# Fitting an antibody to a greasy patch with a charged rim

How do you cover a hydrophobic patch when it is surrounded by charges? Burying methionines and valines pays, but every aspartate or lysine that loses water along the way needs a suitable partner. That was the problem posed by our target, a PTS EIIA type-1 domain-containing protein from Bacillota.

The target sequence: MFNLLGKKKQKVALFAPAKGRIMDISDVPDDVFSQKMMGDGIAIDPINDEIVAPCDGQIVLLAQTKHAIAMRCRGDLELLIHIGLDTVDLGGEGFVSYVGTGEMVCIGERLIGFDREFLESQGKSLITALVITNNDAKVEQIEKNISNTGGEVMLVTCK

The starting antibody Fv: VH: QVQLVQSGAEVKKPGASVKVSCKASGYTFTGYFMSWVRQAPGQGLEWMGWISPDVGLTSYNQKLQGRVTMTTDTSTSTAYMELRSLRSDDTAVYYCARDSGPGLTPLAYWGQGTLVTVSS VL: DIVMTQSPDSLAVSLGERATINCKSSQSLFDSDNQKNYLTWYQQKPGQPPKLLIYWASTRASGVPDRFSGSGSGTDFTLTISSLQAEDVAVYYCQSRDSATFTFGQGTKLEIK

Computed backbone of the complex, before any changes:
Amino acid sequence: MFNLLGKKKQKVALFAPAKGRIMDISDVPDDVFSQKMMGDGIAIDPINDEIVAPCDGQIVLLAQTKHAIAMRCRGDLELLIHIGLDTVDLGGEGFVSYVGTGEMVCIGERLIGFDREFLESQGKSLITALVITNNDAKVEQIEKNISNTGGEVMLVTCK
Amino acid sequence: QVQLVQSGAEVKKPGASVKVSCKASGYTFTGYFMSWVRQAPGQGLEWMGWISPDVGLTSYNQKLQGRVTMTTDTSTSTAYMELRSLRSDDTAVYYCARDSGPGLTPLAYWGQGTLVTVSS
Amino acid sequence: DIVMTQSPDSLAVSLGERATINCKSSQSLFDSDNQKNYLTWYQQKPGQPPKLLIYWASTRASGVPDRFSGSGSGTDFTLTISSLQAEDVAVYYCQSRDSATFTFGQGTKLEIK
Repeated sequence: MFNLLGKKKQKVALFAPAKGRIMDISDVPDDVFSQKMMGDGIAIDPINDEIVAPCDGQIVLLAQTKHAIAMRCRGDLELLIHIGLDTVDLGGEGFVSYVGTGEMVCIGERLIGFDREFLESQGKSLITALVITNNDAKVEQIEKNISNTGGEVMLVTCK
Repeated sequence: QVQLVQSGAEVKKPGASVKVSCKASGYTFTGYFMSWVRQAPGQGLEWMGWISPDVGLTSYNQKLQGRVTMTTDTSTSTAYMELRSLRSDDTAVYYCARDSGPGLTPLAYWGQGTLVTVSS
Repeated sequence: DIVMTQSPDSLAVSLGERATINCKSSQSLFDSDNQKNYLTWYQQKPGQPPKLLIYWASTRASGVPDRFSGSGSGTDFTLTISSLQAEDVAVYYCQSRDSATFTFGQGTKLEIK
């Protein structure tokens, strides 16, 4: 696809950060995510206990309570992965990070592990969002692969 | 019942920094963003940025990028806005406002404002 | 970035008469998913924080008198005060947002003629 100046538009493939059922971000039962306040993207109802890098990039933010992580990747896209809903309330309990802010990561590299049994015992949903936080500035189009249970979940056409 | 109470007025010299606090009550602090808006004397409203208390994610007005830092302390339900390298044209009333995002009710709840005066 | 332009910059209206304030955005504010225009009007009196008047272009906030109405869609919006009262002397702001930023219009000062 070409921009108005005849140059190819950059496309960025984002891979599932967890395994499980994929849904559009608009279907998440949490208004901040479903109204795209954090950006456009997808969410996963995970069957595993860790999240991995959806692309090569650099970690730019690890939430103090380790329930969320942000990274920058190709196309200057800024991504947020948020584990569960209302999980900030756990104060970091049930989460371990394998990376820190500033680290370069490769696709598939482990980022955060979470204790499923503990989170569920605290009444927390495990629905995990993957959103592009600078969507309005950087993204022309997202092709969402909702029927996948892993692999490529979004193909992003950059502005 | 929703209440945002800001710290008191400040007088600063050029080159200094100011940190304004905004204590929230009457709602789940981590369930909403917090926006900061300032207004120079006789001027219009200028949005400064927002912060998510949930994750610490921020978005700043480009004109202020590099001079502003927004933080929160979820244990005290308090948001902070720090503006560095102050200039005389940073003299303004600074407001916090609860932010529900574009698809929900807009900035319906505002703090009382904090006057910051920057003078030599 | 969205640019919000209000007109006029100031306006004087006799008590009991209609006041009209316009707001134009550089981009459409209509969200087809929610069927809403994300355009907000605020009233600000001296020494006070802004007060929410109208949201979603035409929805009156709680406690706002029915003489205040909002209209418009897409890029062109209007705030109307059907019968001006003395307490309506204020500066009025329109405001838009996208997922990352907010933008206020420059304001319209409303005075009694």

Nothing here was tested at the bench; the structures and all effects on binding were computed predictions. Residues are numbered sequentially along each chain, not by an antibody scheme.

At the outset, the heavy chain covered the target's Val32, Met37 and Met38 and reached its His67 and His82, while the light chain met its Lys36 and Asp136. Each mutant was compared with the parent sequence, meaning the best design up to that point.

## The charged rim and the histidine pair

Let's begin with light D33K, which reversed the charge of an aspartate salt-bridged to target Lys36. It was predicted to weaken binding greatly. The lysine found target Ser26 and Asp27 instead, and light Ser99 lost its backbone hydrogen bond to target Asp136. Apparently a new salt bridge to Asp27 was no substitute for the original.

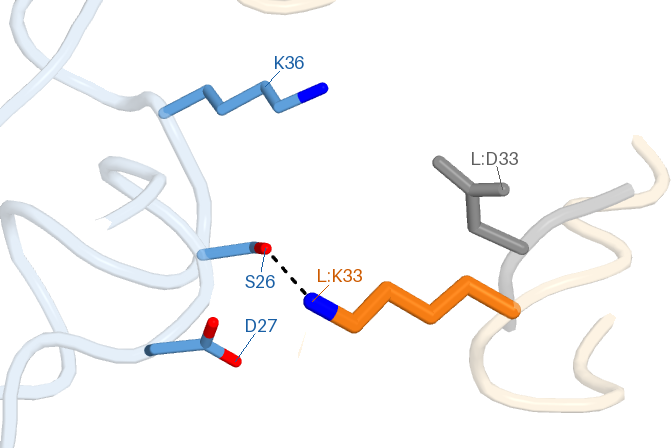
Light D33K, with the old side chain in gray, the new one in orange, and target Ser26, Asp27 and Lys36 in blue. Here and below, any dashes link polar atoms that lie close in one sampled model; a bond that most other predictions lack is treated as absent in the text.

The next mutant combined heavy S100R and L104F in CDR-H3, where the serine grazed target Met37 and the leucine rested against target Gln35. Predicted binding was sharply reduced. The complex could not be modelled reliably, so no contacts explain this, though the larger side chains may have crowded the loop.

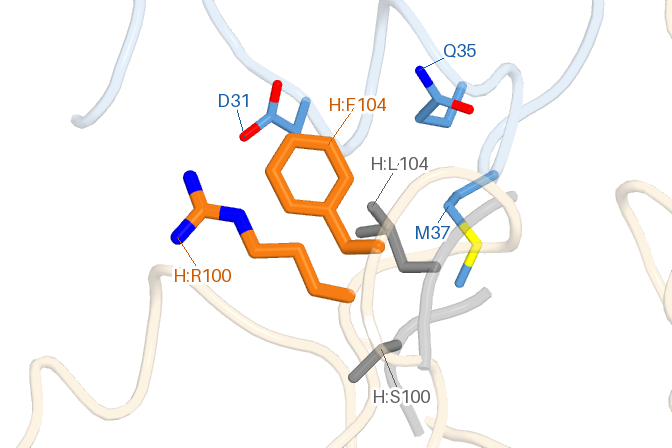
Heavy S100R and L104F beside target Asp31, Gln35 and Met37.

Heavy D54H came with light D98R. Heavy Asp54 had hydrogen-bonded to target His67 and His82, while light Asp98 lay against another acid, target Asp136. The pair was expected to hurt badly. Again no trustworthy arrangement emerged. Losing the histidines' carboxylate partner was a plausible cause, but the arginine could not be cleared.

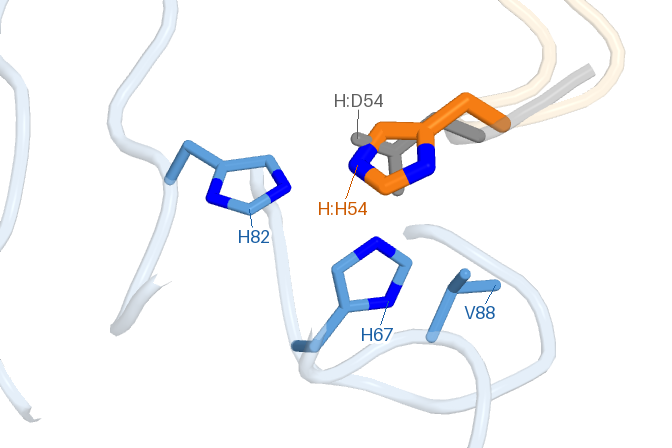
Heavy D54H with target His67, His82 and Val88.

## The methionine patch and its borders

Now consider heavy G31K and F33I in CDR-H1. The glycine had only brushed target Val32, and the phenylalanine had covered target Val32, Met37 and Met38. This mutant was predicted to boost binding and became the parent sequence. Isoleucine kept those hydrophobic contacts, lysine formed salt bridges to target Asp30 and Asp86, and heavy Trp50 and Ser52 settled against target Met38. Charge pairing, a closer fit, or both could have been responsible.

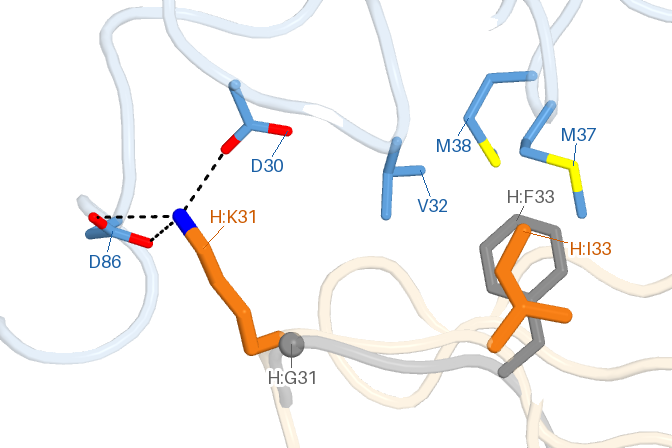
Heavy G31K and F33I among target Asp30, Val32, Met37, Met38 and Asp86.

Heavy G56K and G103R replaced glycines that skimmed target Leu61 and Gln35, respectively. Predicted binding was reduced. The arginine made a backbone hydrogen bond to target Asp31, but the lysine found no lasting partner, and CDR-H2 lost contacts with target His67, Ala68 and Thr133. Perhaps one or both loops needed glycine's flexibility.

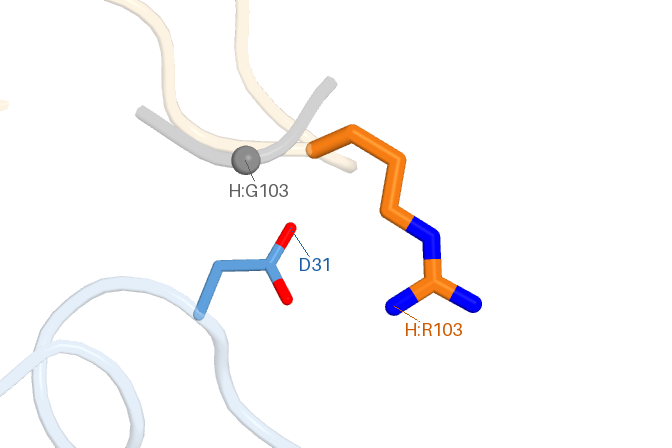
Heavy G103R next to target Asp31.

Heavy K31G, reverting the lysine paired with target Asp30 and Asp86, was joined by light N34T, at an asparagine hydrogen-bonded to the backbone of target Ser34. Together they were predicted to diminish binding. Glycine and threonine made only glancing contact, and light Arg97 came away from target Met37. Either shorter residue might have cost a useful polar interaction.

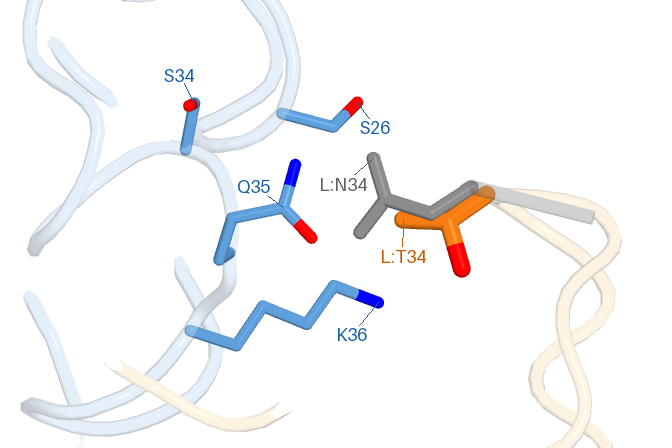
Light N34T near target Ser26, Ser34, Gln35 and Lys36.

What about light Y38Q alone? The tyrosine had hydrogen-bonded to target Gln35. The substitution was expected to hurt. Glutamine held no stable contact, and light Asp31 lost its salt bridge to target Lys36, suggesting that the ring both supplied reach and supported the neighbouring loop.

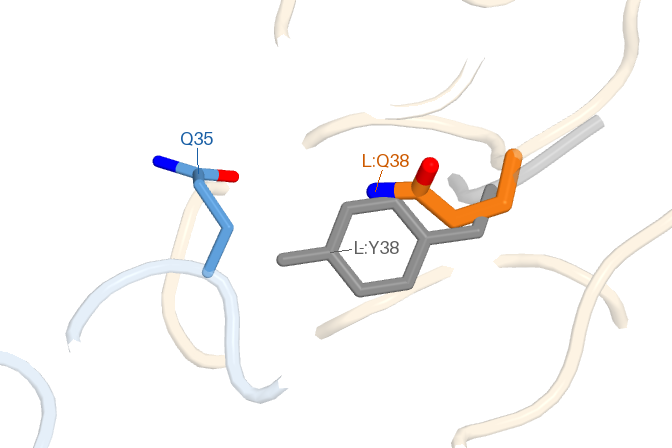
Light Y38Q and target Gln35.

Heavy S52Y and light F102Y altered a serine lying against target Met38 and a phenylalanine against target Met37. Predicted binding was improved, and both were carried forward. Heavy Tyr52 spanned target Val32 and Met38, whereas light Tyr102 scarcely reached Met37. Heavy Ser100 closed on that methionine, and light Asn34 gained a hydrogen bond to target Gln35. Fuller coverage of the patch probably outweighed the loss of heavy Lys31's salt bridges, though neither tyrosine was tried alone.

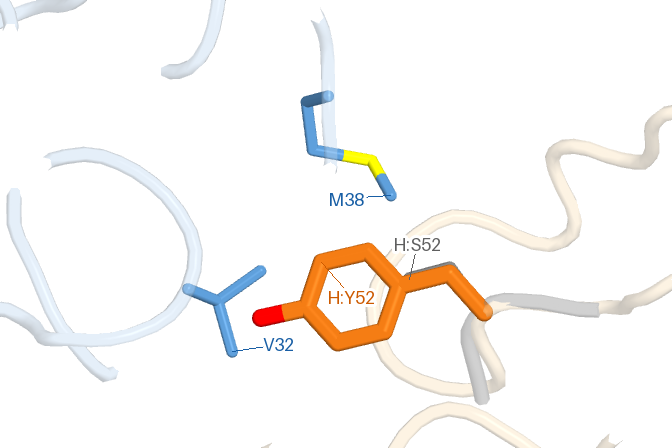
Heavy S52Y with target Val32 and Met38.

## The flanks, from Ala68 to Asp136

Heavy V55M was paired with heavy G103R. The valine nestled against target Ala68 and Leu80, and the glycine by now made a backbone hydrogen bond to target Asp31. This combination was predicted to weaken binding severely. Methionine added contact with target Leu61, but arginine lost the backbone bond, and light Asn34 let go of target Gln35. The extra hydrophobic contact seemingly could not offset those losses.

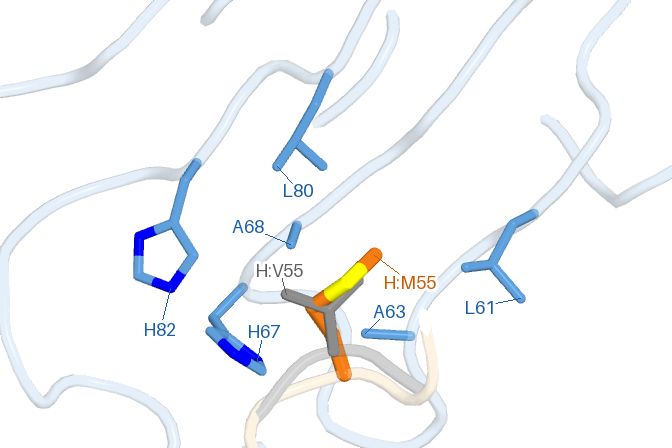
Heavy V55M amid target Leu61, Ala63, His67, Ala68, Leu80 and His82.

Then came heavy D99N, at an aspartate on the fringe of target Met37, and light N34Q, at the asparagine bonded to target Ser34 and Gln35. Predicted binding was greatly reduced. Heavy Asn99 stayed peripheral, light Gln34 lost the hydrogen bonds, and heavy Gly103 lost its bond to target Asp31. An extra methylene may have misplaced the amide, or the missing charge may have unsettled CDR-H3.

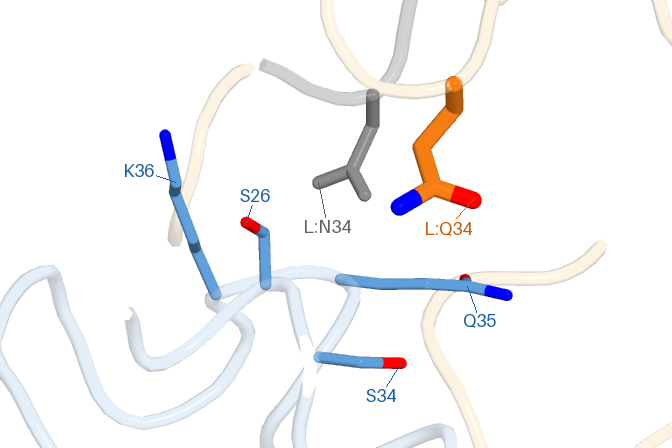
Light N34Q alongside target Ser26, Ser34, Gln35 and Lys36.

Heavy P102H and light S99V replaced a proline that grazed target Asp31 and a serine whose backbone bonded to target Asp136. They were predicted to diminish binding. Valine kept that bond and pressed against target Gly39, Asn135 and Asp136, but histidine found no stable partner. Heavy Ser100 and Gly103 lost contacts too, so the proline may have been shaping CDR-H3.

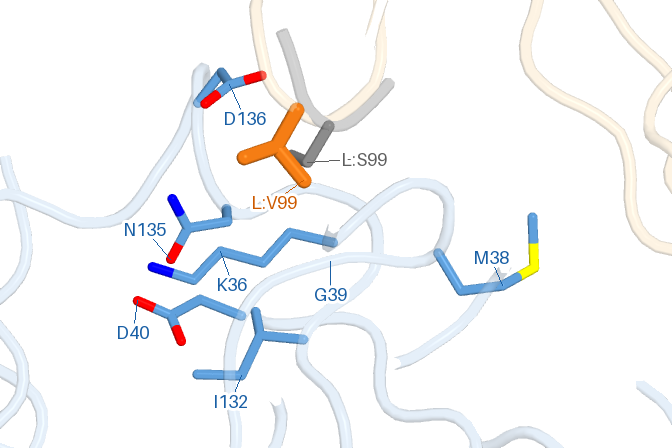
Light S99V with target residues including Gly39, Asn135 and Asp136.

Heavy V55Q changed the valine beside target Ala68 and Leu80, while light D98N neutralized the acid beside target Asp136. This mutant was expected to hurt considerably. Asparagine still touched Asp136, and glutamine hydrogen-bonded to target Asp30, His67, His82 and Asp86. However, heavy Asp54 lost its bonds to His67, and heavy Ile33 left target Met38. The new network likely displaced a better one.

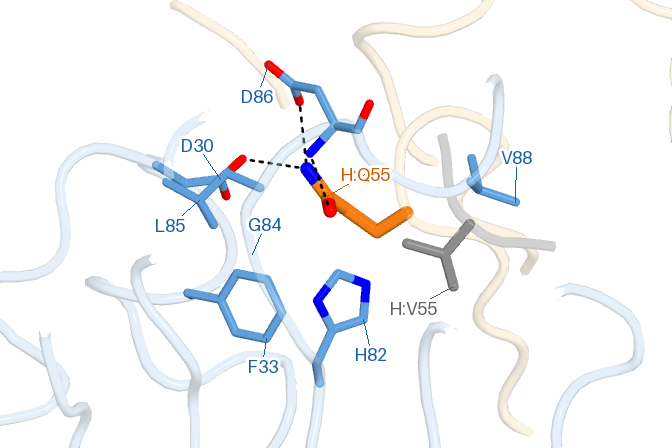
Heavy V55Q, with the old binder overlaid on the new pose, near target residues including Asp30, Phe33, His82 and Asp86.

Light D98L replaced that same acid facing target Asp136, this time alone. It was predicted to strengthen binding and joined the parent sequence. Leucine kept the contact without the charge, light Ser99 gained hydrogen bonds to the backbone of target Lys36 and Gly39, and heavy Lys31 paired again with target Asp86. Relief of repulsion was the likely reason. If so, the earlier arginine and asparagine either fitted less well or were outweighed by their companion substitutions.

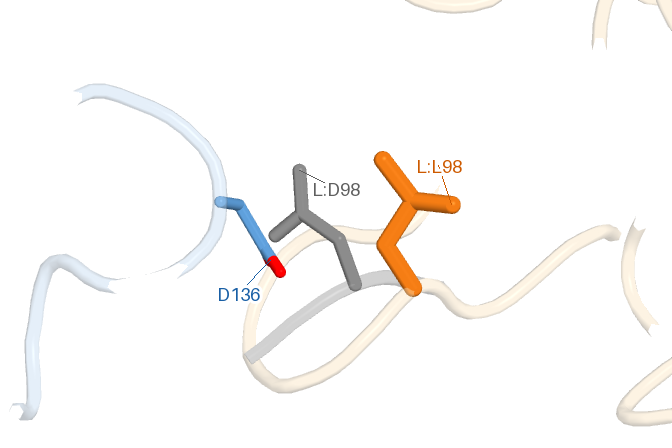
Light D98L beside target Asp136.

Light D31K reversed an aspartate that lay against target Lys36 and formed a salt bridge with it. Predicted binding was steeply reduced. The lysine paired with target Asp136 instead, while light Asp33 lost its packing against Lys36 and light Asn34 its bond to target Ser34. As with light D33K, this loop appeared to need an acid facing Lys36.

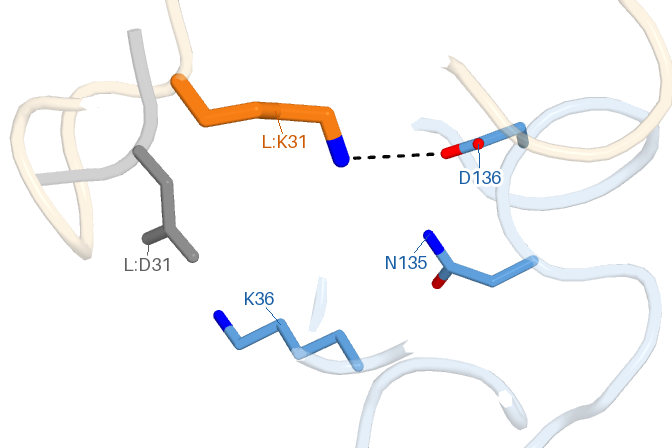
Light D31K with target Lys36, Asn135 and Asp136.

## The interface as a whole

The best design carried heavy G31K, F33I and S52Y with light D98L and F102Y, and its predicted binding was greatly improved over the start.

Its sequence: VH: QVQLVQSGAEVKKPGASVKVSCKASGYTFTKYIMSWVRQAPGQGLEWMGWIYPDVGLTSYNQKLQGRVTMTTDTSTSTAYMELRSLRSDDTAVYYCARDSGPGLTPLAYWGQGTLVTVSS VL: DIVMTQSPDSLAVSLGERATINCKSSQSLFDSDNQKNYLTWYQQKPGQPPKLLIYWASTRASGVPDRFSGSGSGTDFTLTISSLQAEDVAVYYCQSRLSATYTFGQGTKLEIK

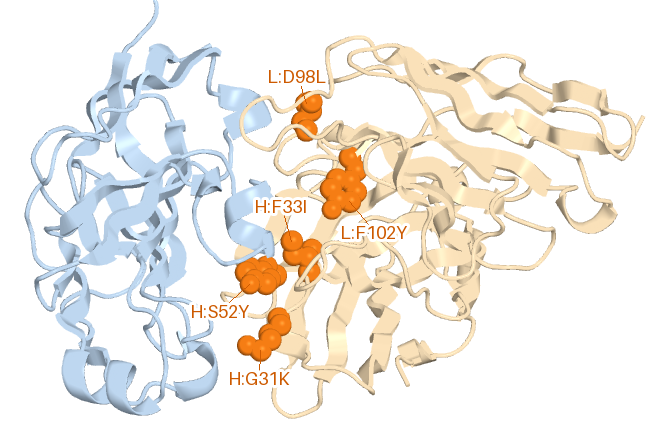
The whole final complex, with the target in pale blue, the binder in pale orange, and side chains that differ from the start as orange spheres.

So what did this target want? At the centre, the predictions favored hydrophobic and aromatic cover for target Val32, Met37 and Met38, supplied by heavy Ile33, Trp50 and Tyr52 and light Tyr102. Beside that, they favored an aspartate at heavy 54 for the target's histidines and a compact valine at heavy 55, although those positions were only changed in combinations.

Around the rim, they favored acids at light 31 and 33 facing target Lys36, an uncharged leucine at light 98 against target Asp136, and, less certainly, a lysine at heavy 31 near target Asp86. Light Asn34 and Tyr38 offered hydrogen bonds of suitable reach to the target's Ser34 and Gln35.

The predictions argued against placing like charges together, putting bulky residues into CDR-H3, and trading established hydrogen bonds for new contacts.